The target was a STAS/SEC14 domain-containing protein from Hymenobacter.

Target sequence: MPMALHTLYDAPTLTISYDYANDWLYLDWHGALDDESVMTGALKLLELLKQQNCSKVLNDNTRITGLWADAAKWGSDVFFPMLYEAGCRYFSWVYSPERYSQLSAQLAVQHTTAGITIMTFQSLDTATEWLQRM

Starting minibinder sequence: NDDIFERYRQLSPDKQEFILFKLNEAKEENPGLSDEDLDAIMEELLENMDSEELQEEFEEFLEEQ

Co-folded model of the target and the binder:
């Protein structure tokens, strides 16, 4: 099913769109991220997820670089529990091909204890197909 | 260097987190570090992971969790 995107937020490092064909939020991160930009974007996702009342997020890291290990730890400890409380249940995560950005994301995934089902992928196509089945 | 990342992946999750924390700390002190610079720092950390100094830092890191 092709994406049918409506842009809700457009910033230098992150575009967030609602996909009204699939009923989820699509996070298109881009550029060199640091801890502050990751945390800022995550909190915007939380705000928009509450407004859209979505249970699914497609998190696309294919175009990013940078090391954001502190934000990753904050994500697992603080952010994902908040996101779960806001109604998120499925979180499809496409890894960056860039080494340190991928390692940062892996840190968040391996330490999260929130009730969200998080699945990771190397390609947007497989991440999309998985999320469609949830 | 693929050998560096293979060694990293063989570490326990807590040691992997400690390594990334040390790299992030280095980047905060010098934002201009390249990926090659981070690779070199990771290699040095891995080579010295069993040293008394890094073991002491690792234990402090675990206590702060």
């Amino acid at each position: 099913m092709p994406m049918a995107l409506h842009t809700l937020y457009d910033a230098p490092t992150l575009t967030i769109s609602y996909d009204y064909a699939n009923d989820w939020l699509y996070l298109d991160w881009h550029g060199a991220l640091d801890d502050e930009s990751v945390m800022t974007g995550a909190l915007k996702l939380l705000e928009l997820l509450k407004q859209q009342n979505c249970s699914k997020v497609l998190n696309d890291n294919t175009r990013i670089t940078g090391l954001w290990a502190d934000a990753a730890k904050w994500g697992s400890d603080v952010f994902f529990p908040m996101l779960y409380e806001a109604g998120c249940r499925y979180f499809s995560w496409v890894y960056s091909p860039e080494r340190y950005s991928q390692l940062s994301a892996q840190l968040a995934v391996q330490h999260t204890t929130a009730g969200i089902t998080i699945m990771t992928f190397q390609s947007l196509d497989t991440a999309t197909e998985w999320l469609q089945r949830m | 260097n693929d050998d560096i990342f293979e060694r990293y992946r063989q570490l326990s999750p807590d040691k992997q987190e400690f390594i990334l924390f040390k790299l992030n700390e280095a980047k905060e002190e010098n934002p201009g570090l390249s990926d090659e610079d981070l690779d070199a720092i990771m290699e040095e950390l891995l080579e010295n992971m069993d040293s008394e100094e890094l073991q002491e830092e690792f234990e402090e890191f675990l206590e702060e969790q």

All structures, and all judgments of whether a change strengthened, weakened or preserved binding, were computed rather than measured.

The first step gave the binder tryptophan in place of Leu23, which rested on the target's Tyr100, and phenylalanine in place of Met42, which grazed that tyrosine and target Leu103. Calculations indicated that the pair strongly disfavored complex formation. No reliable bound arrangement emerged, possibly because two larger rings could not fit around Tyr100.

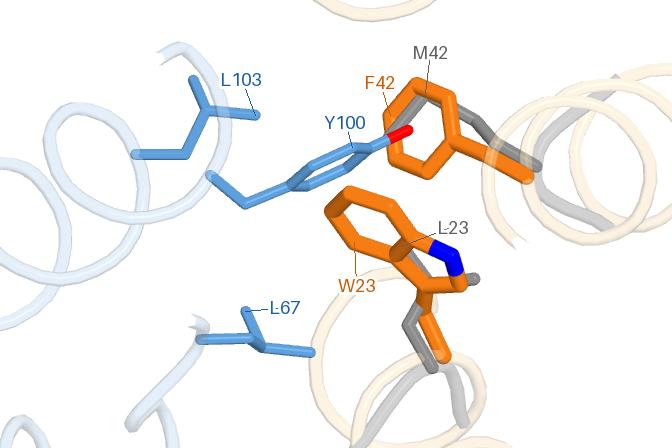
Tryptophan in place of Leu23 and phenylalanine in place of Met42, overlaid on the earlier pose, with old side chains gray, new ones orange and target Leu67, Tyr100 and Leu103 blue. These views use one predicted model apiece and draw its polar contacts as dashes; a bond that most other predictions lack is treated as absent in the text.

The next step, again from the starting design, put aspartate in place of Phe5, which lay against target Arg99, Tyr100 and Leu103, and proline in place of Leu38, which touched Tyr100. The predicted binding verdict was steady, and the pair was not kept. Asp5 formed a salt bridge with Arg99, Pro38 still met Tyr100, and the binder's Ile4 reached Arg99. The new contacts may have offset the loss of the ring.

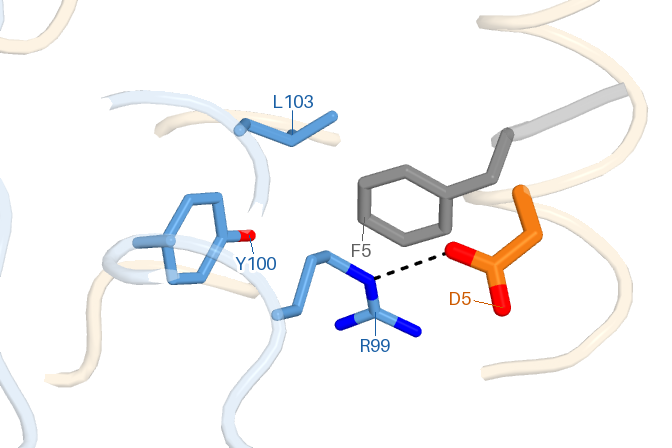
Aspartate in place of Phe5, beside target Arg99, Tyr100 and Leu103.

Tryptophan in place of the same Phe5 was then combined with glutamine in place of Asp39, which had a salt bridge to target Arg99 and hydrogen bonds to Tyr100. When these were modeled, the complex was essentially unaffected, and neither was retained. Trp5 covered the same residues as phenylalanine, Gln39 made no lasting contact, and binder Glu17 lost its salt bridge to target Lys73. Those polar links were apparently dispensable, or else the larger ring compensated.

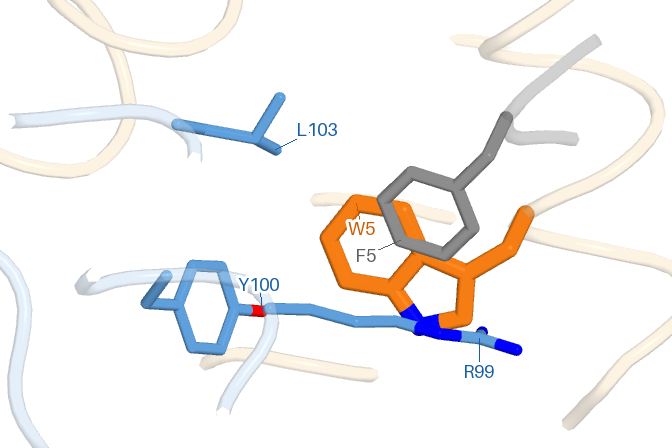
Tryptophan in place of Phe5, with target Arg99, Tyr100 and Leu103.

Another step placed tryptophan at binder position 20, where leucine sat against target Leu103 and Leu107, along with valine in place of the hydrogen-bonding Asp39. For this pair, predicted binding was much lower, and the binder could not be placed with confidence. Since position 39 had just lost its contacts without evident cost, crowding by tryptophan was a plausible cause, although valine also suits helices poorly.

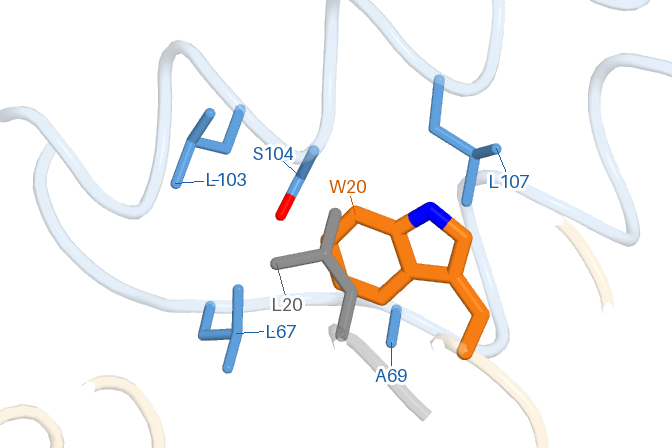
Tryptophan in place of Leu20, among target Leu67, Ala69, Leu103, Ser104 and Leu107.

Next came leucine in place of Arg9, which brushed target Gln102, Leu103 and Gln106, and valine in place of Met42, at the edge of target Tyr100 and Leu103. By calculation, these replacements disfavored the complex. Leu9 found no stable partner and Val42 only grazed Tyr100, while binder Phe5 lost Tyr100 and binder Glu17 lost its bridge to Lys73. The two peripheral changes may have shifted how the helices sat on the target.

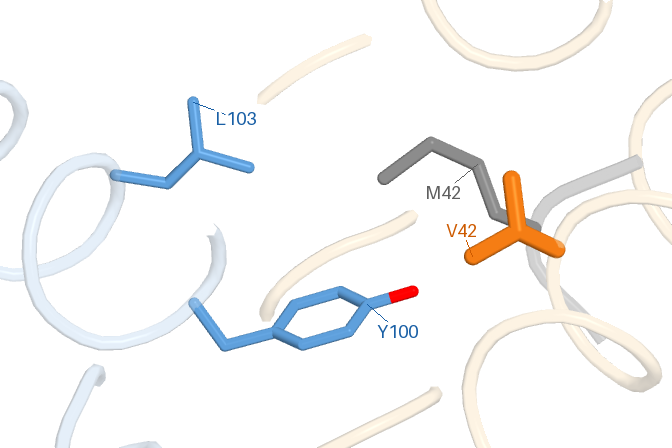
Valine in place of Met42, near target Tyr100 and Leu103.

The following step introduced isoleucine in place of Asn24 and tryptophan in place of Lys27. The asparagine hydrogen-bonded to the target's Asp35 and Asp70 and lay against its Leu67 and Ala69, while the lysine skimmed its Leu33 and Leu67. The computed verdict was that binding worsened greatly, with no dependable structure for the complex. Isoleucine's side chain cannot donate hydrogen bonds to carboxylates, a likely cost, though the bulky tryptophan could also have interfered.

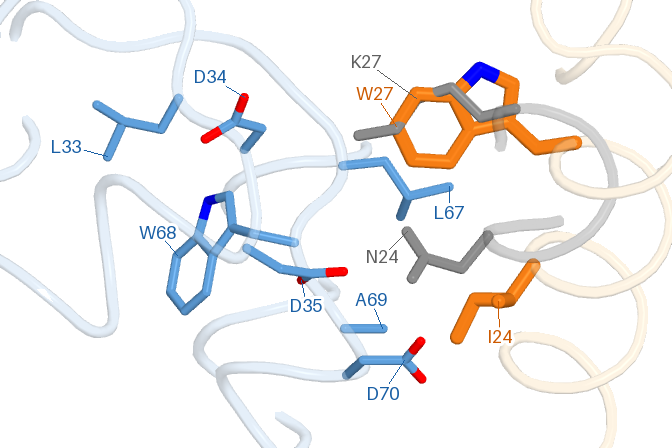
Isoleucine in place of Asn24 and tryptophan in place of Lys27, facing target Leu33, Asp35, Leu67, Ala69 and Asp70.

The starting design then received isoleucine in place of Phe21, which scarcely reached target Asp70, and asparagine in place of Asp39, the partner of target Arg99 and Tyr100. When both were modeled, the complex was stabilized, and this became the best design so far. Ile21 settled against target Ala69 and Asp70, Asn39 gave up the salt bridge but kept the hydrogen bonds to Tyr100, and binder Gln16 gained a hydrogen bond to target Gln110. A closer fit with preserved hydrogen bonding may explain the gain, but neither replacement was tested alone.

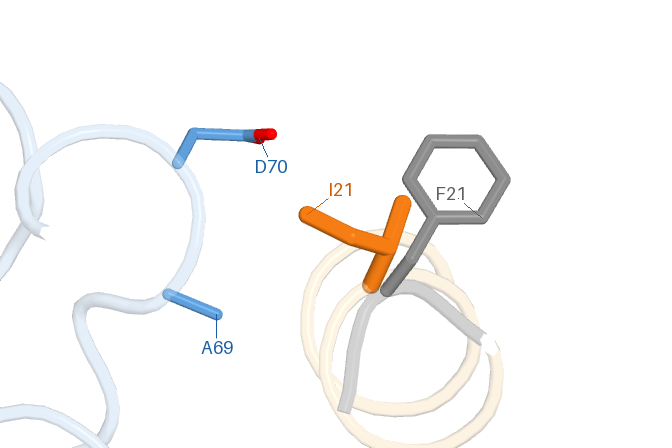
Isoleucine in place of Phe21, beside target Ala69 and Asp70.

On that background came alanine in place of Glu17, which paired with target Lys73 and touched Leu107, and asparagine in place of the binder's Asp35, which lay near the like-charged target Glu98. Predicted binding was higher, and both replacements were carried forward. Ala17 only grazed Leu107, whereas Asn35 hydrogen-bonded to Glu98 and rested on target Tyr100. Exchanging a repulsive carboxylate for an amide donor probably helped, and alanine may have contributed by favoring the helix.

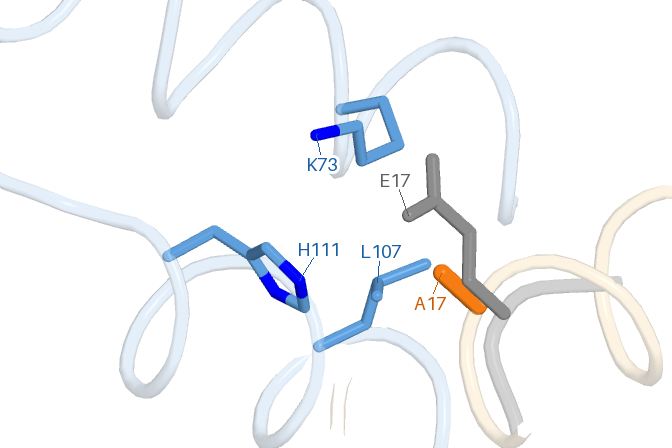
Alanine in place of Glu17, with target Lys73, Leu107 and His111.

Glutamate in place of Asp3, which had no regular target contact, was next paired with tyrosine in place of Pro13, which lightly touched target Gln110. Calculations indicated that the pair was about neutral toward complex formation, so it was set aside. Glu3 stayed out of contact, but Tyr13 spread over target Lys73, Leu107, Gln110 and His111 and hydrogen-bonded to the Leu107 backbone. These contacts did not explain the absence of a gain.

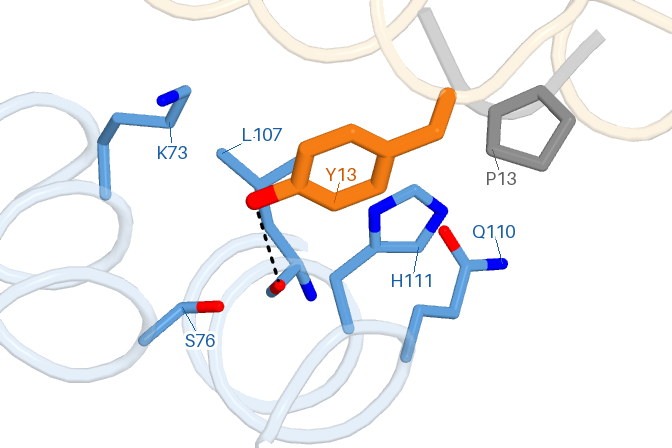
Tyrosine in place of Pro13, near target Lys73, Leu107, Gln110 and His111.

Tyrosine in place of Pro13 was tried again, now with tyrosine in place of Phe58, a binder residue without a settled target partner. The predicted verdict was steady, leaving the best design so far unchanged. Tyr13 repeated its contacts and Tyr58 made no lasting ones, suggesting that covering this edge of the site added little.

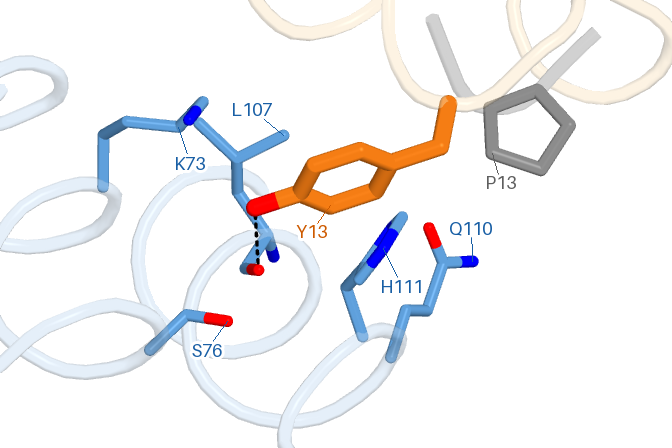
Tyrosine in place of Pro13, with target Lys73, Ser76, Leu107, Gln110 and His111.

A further step put arginine in place of Pro13 and aspartate in place of Gln16, the binder residues that respectively grazed and hydrogen-bonded to target Gln110. In the model, the complex was severely destabilized and had no trustworthy geometry. As position 13 had accepted a large side chain, the shorter, less helix-friendly aspartate was a reasonable suspect, although arginine's charge could not be excluded.

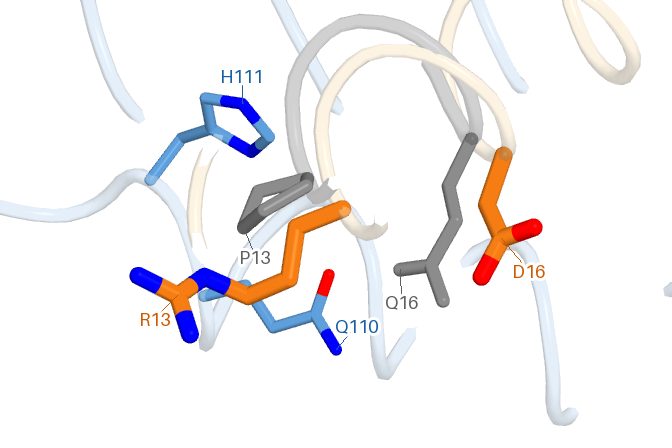
Aspartate in place of Gln16 and arginine in place of Pro13, overlaid on the earlier pose beside target Gln110 and His111.

Serine in place of Asp2, a loop residue salt-bridged to target Arg99, then accompanied glutamine in place of Pro13, near target Gln110. Computed binding was roughly steady, and neither was adopted. Ser2 lost the bridge and Gln13 leaned on Gln110, effects that were presumably small or canceled each other.

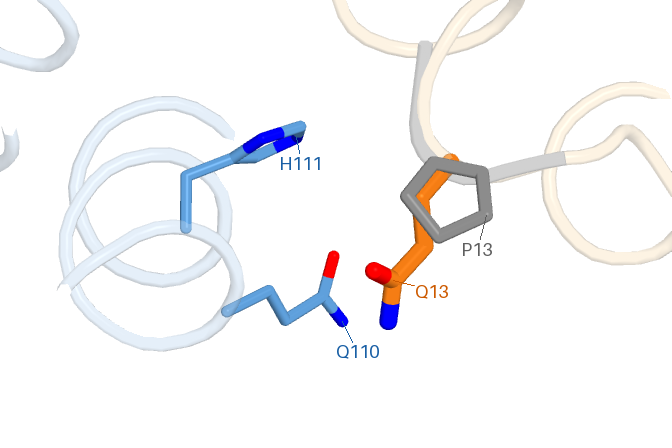
Glutamine in place of Pro13, next to target Gln110 and His111.

Glutamine in place of Pro13 was also combined with proline in place of Met42, a marginal contact in the binder's third helix. Calculations showed complex formation to be strongly disfavored, and yielded no credible bound structure. Because Gln13 had just been tolerated, Pro42 was the likelier cause. Proline lacks the backbone amide hydrogen that a helix uses, and although accepted at position 38, it may have been more disruptive a turn further in.

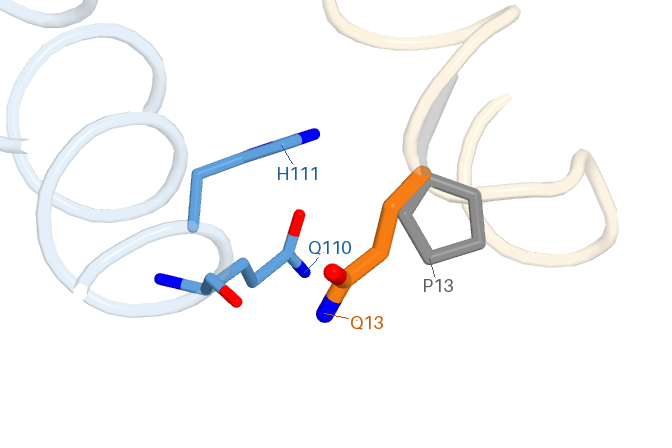
Glutamine in place of Pro13, overlaid on the earlier pose near target Gln110 and His111.

The next replacements were isoleucine in place of Tyr8, which lay on target Leu103, and valine in place of Ile21, which met target Ala69 and Asp70. The modeled verdict was much worsened binding, and the binder's position became uncertain. Shrinking both side chains may have loosened the packing on two helices at once, but their shares could not be separated.

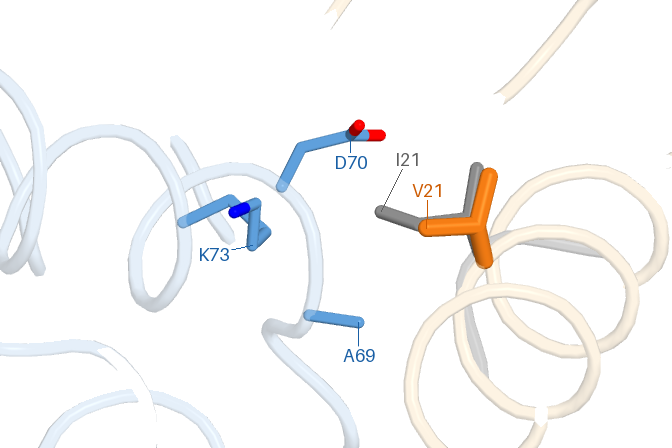
Valine in place of Ile21, overlaid on the earlier pose by target Ala69, Asp70 and Lys73.

Tyrosine in place of Phe5, the ring against target Arg99, Tyr100 and Leu103, was tested with lysine in place of Asn24, the donor to target Asp35 and Asp70. When they were modeled, the complex was destabilized. Tyr5 lost Tyr100 while hydrogen-bonding to target Gln106, Lys24 formed salt bridges with both aspartates, and binder Ile21 lost its contact with Asp70. The long lysine may have disturbed the local fit despite its complementary charge, though the tyrosine could have shared responsibility.

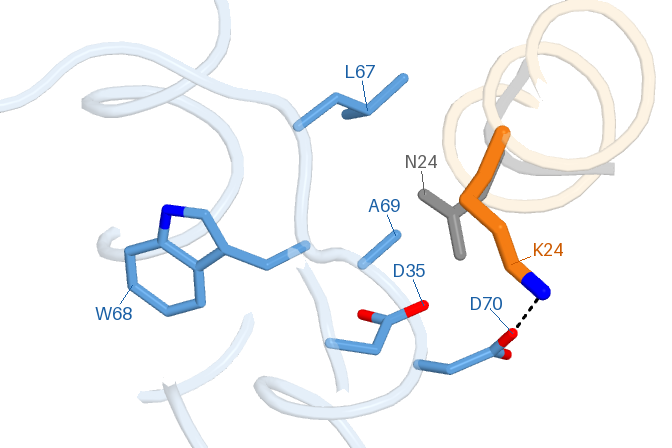
Lysine in place of Asn24, facing target Asp35, Leu67, Ala69 and Asp70.

Another step brought leucine in place of Gln16, which hydrogen-bonded to target Gln110, and histidine in place of Leu23, which rested on target Tyr100. Predicted binding was far lower. Leu16 hardly reached Gln110, and although His23 touched target Leu67 and Tyr100, the binder's third helix lost contacts: the bond from Asn35 to Glu98, the packing of Leu38 on Tyr100 and the backbone hydrogen bond between Asn39 and Tyr100. A polar ring may have unsettled this cluster, compounding the lost bond at position 16.

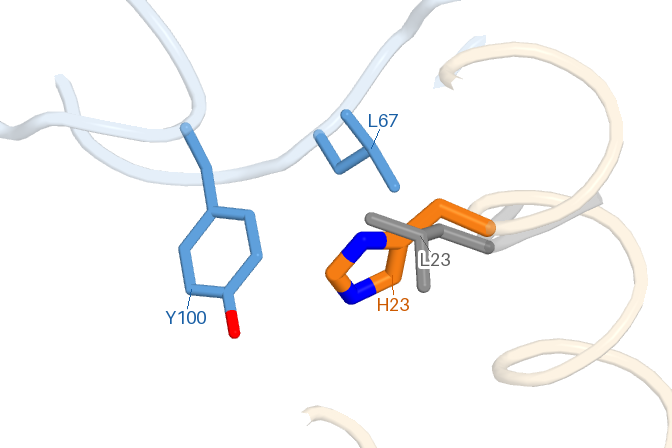
Histidine in place of Leu23, with target Leu67 and Tyr100.

Glutamate in place of Arg9, which lay near the like-charged target Arg99, was then joined by aspartate in place of Glu28, which lay near target Asp35 and Asp70. Calculations indicated a roughly neutral effect on complex formation, and the pair was not kept. Glu9 merely brushed target Leu103 and Gln106, and Asp28 still faced both acids. Relieving the repulsion at position 9 apparently achieved little in this combination.

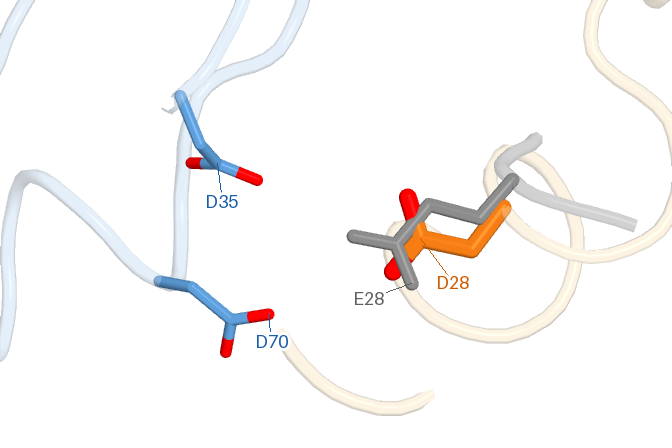
Aspartate in place of Glu28, near target Asp35 and Asp70.

Leucine in place of Phe5, which touched target Arg99, Tyr100 and Leu103, was paired with methionine in place of Ile21, which touched target Ala69 and Asp70. The predicted verdict was that binding worsened. Leu5 no longer reached Tyr100, Met21 kept the same partners, and binder Asn39 gained a hydrogen bond to Arg99. Asp5 had also lost Tyr100 without a net penalty, so the contacts alone did not explain the decline.

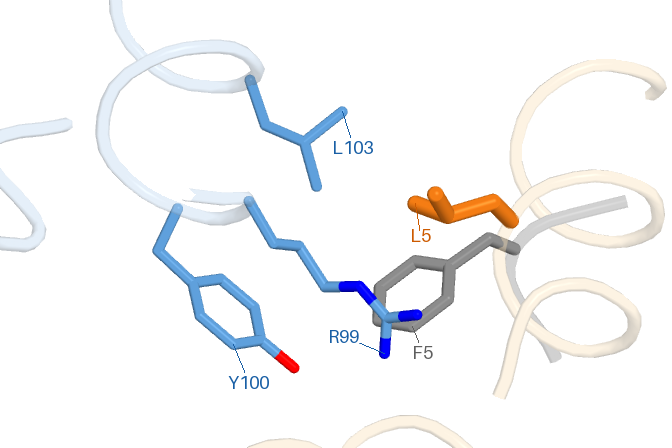
Leucine in place of Phe5, beside target Arg99, Tyr100 and Leu103.

The best design overall carried alanine in place of Glu17, isoleucine in place of Phe21, and asparagine in place of both Asp35 and Asp39. It was predicted to bind far better than the starting design, with a confidently modeled interface.

Final binder sequence: NDDIFERYRQLSPDKQAFILIKLNEAKEENPGLSNEDLNAIMEELLENMDSEELQEEFEEFLEEQ

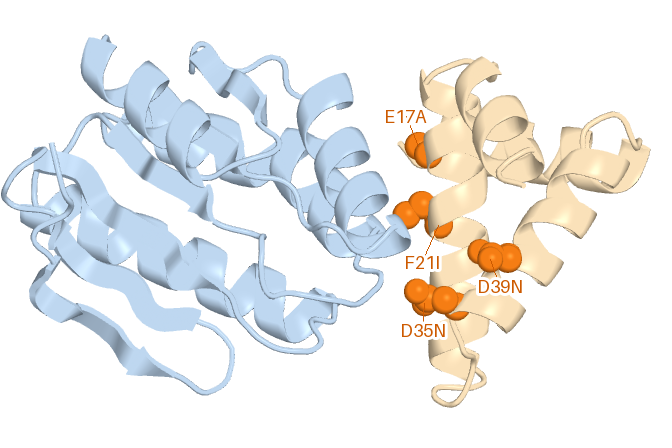
The whole final complex, with the target pale blue, the binder pale orange and the side chains that differ from the start as orange spheres.

The predictions favored a binder that surrounded the target's Tyr100, Leu103 and Leu107 with hydrophobic side chains, supplied here by Phe5, Tyr8, Leu20, Leu23 and Leu38, and that set Ile21 against target Ala69 and Asp70. Around this patch they favored neutral amides on the binder: Gln16 for target Gln110, Asn24 for target Asp35 and Asp70, Asn35 for target Glu98 and Asn39 for target Tyr100. Salt bridges from binder positions 2, 17 and 39 appeared dispensable, and extra contact from position 13 brought no predicted gain.

Because replacements came in pairs, the cautions about individual binder positions remained inferences. The predictions disfavored designs with rings in place of Leu20 or Leu23, smaller side chains at both Tyr8 and Ile21, or a replacement of Gln16, Asn24 or Met42. They favored keeping the hydrophobic fit close and offering the target's Glu98 a hydrogen-bond donor instead of a negative charge.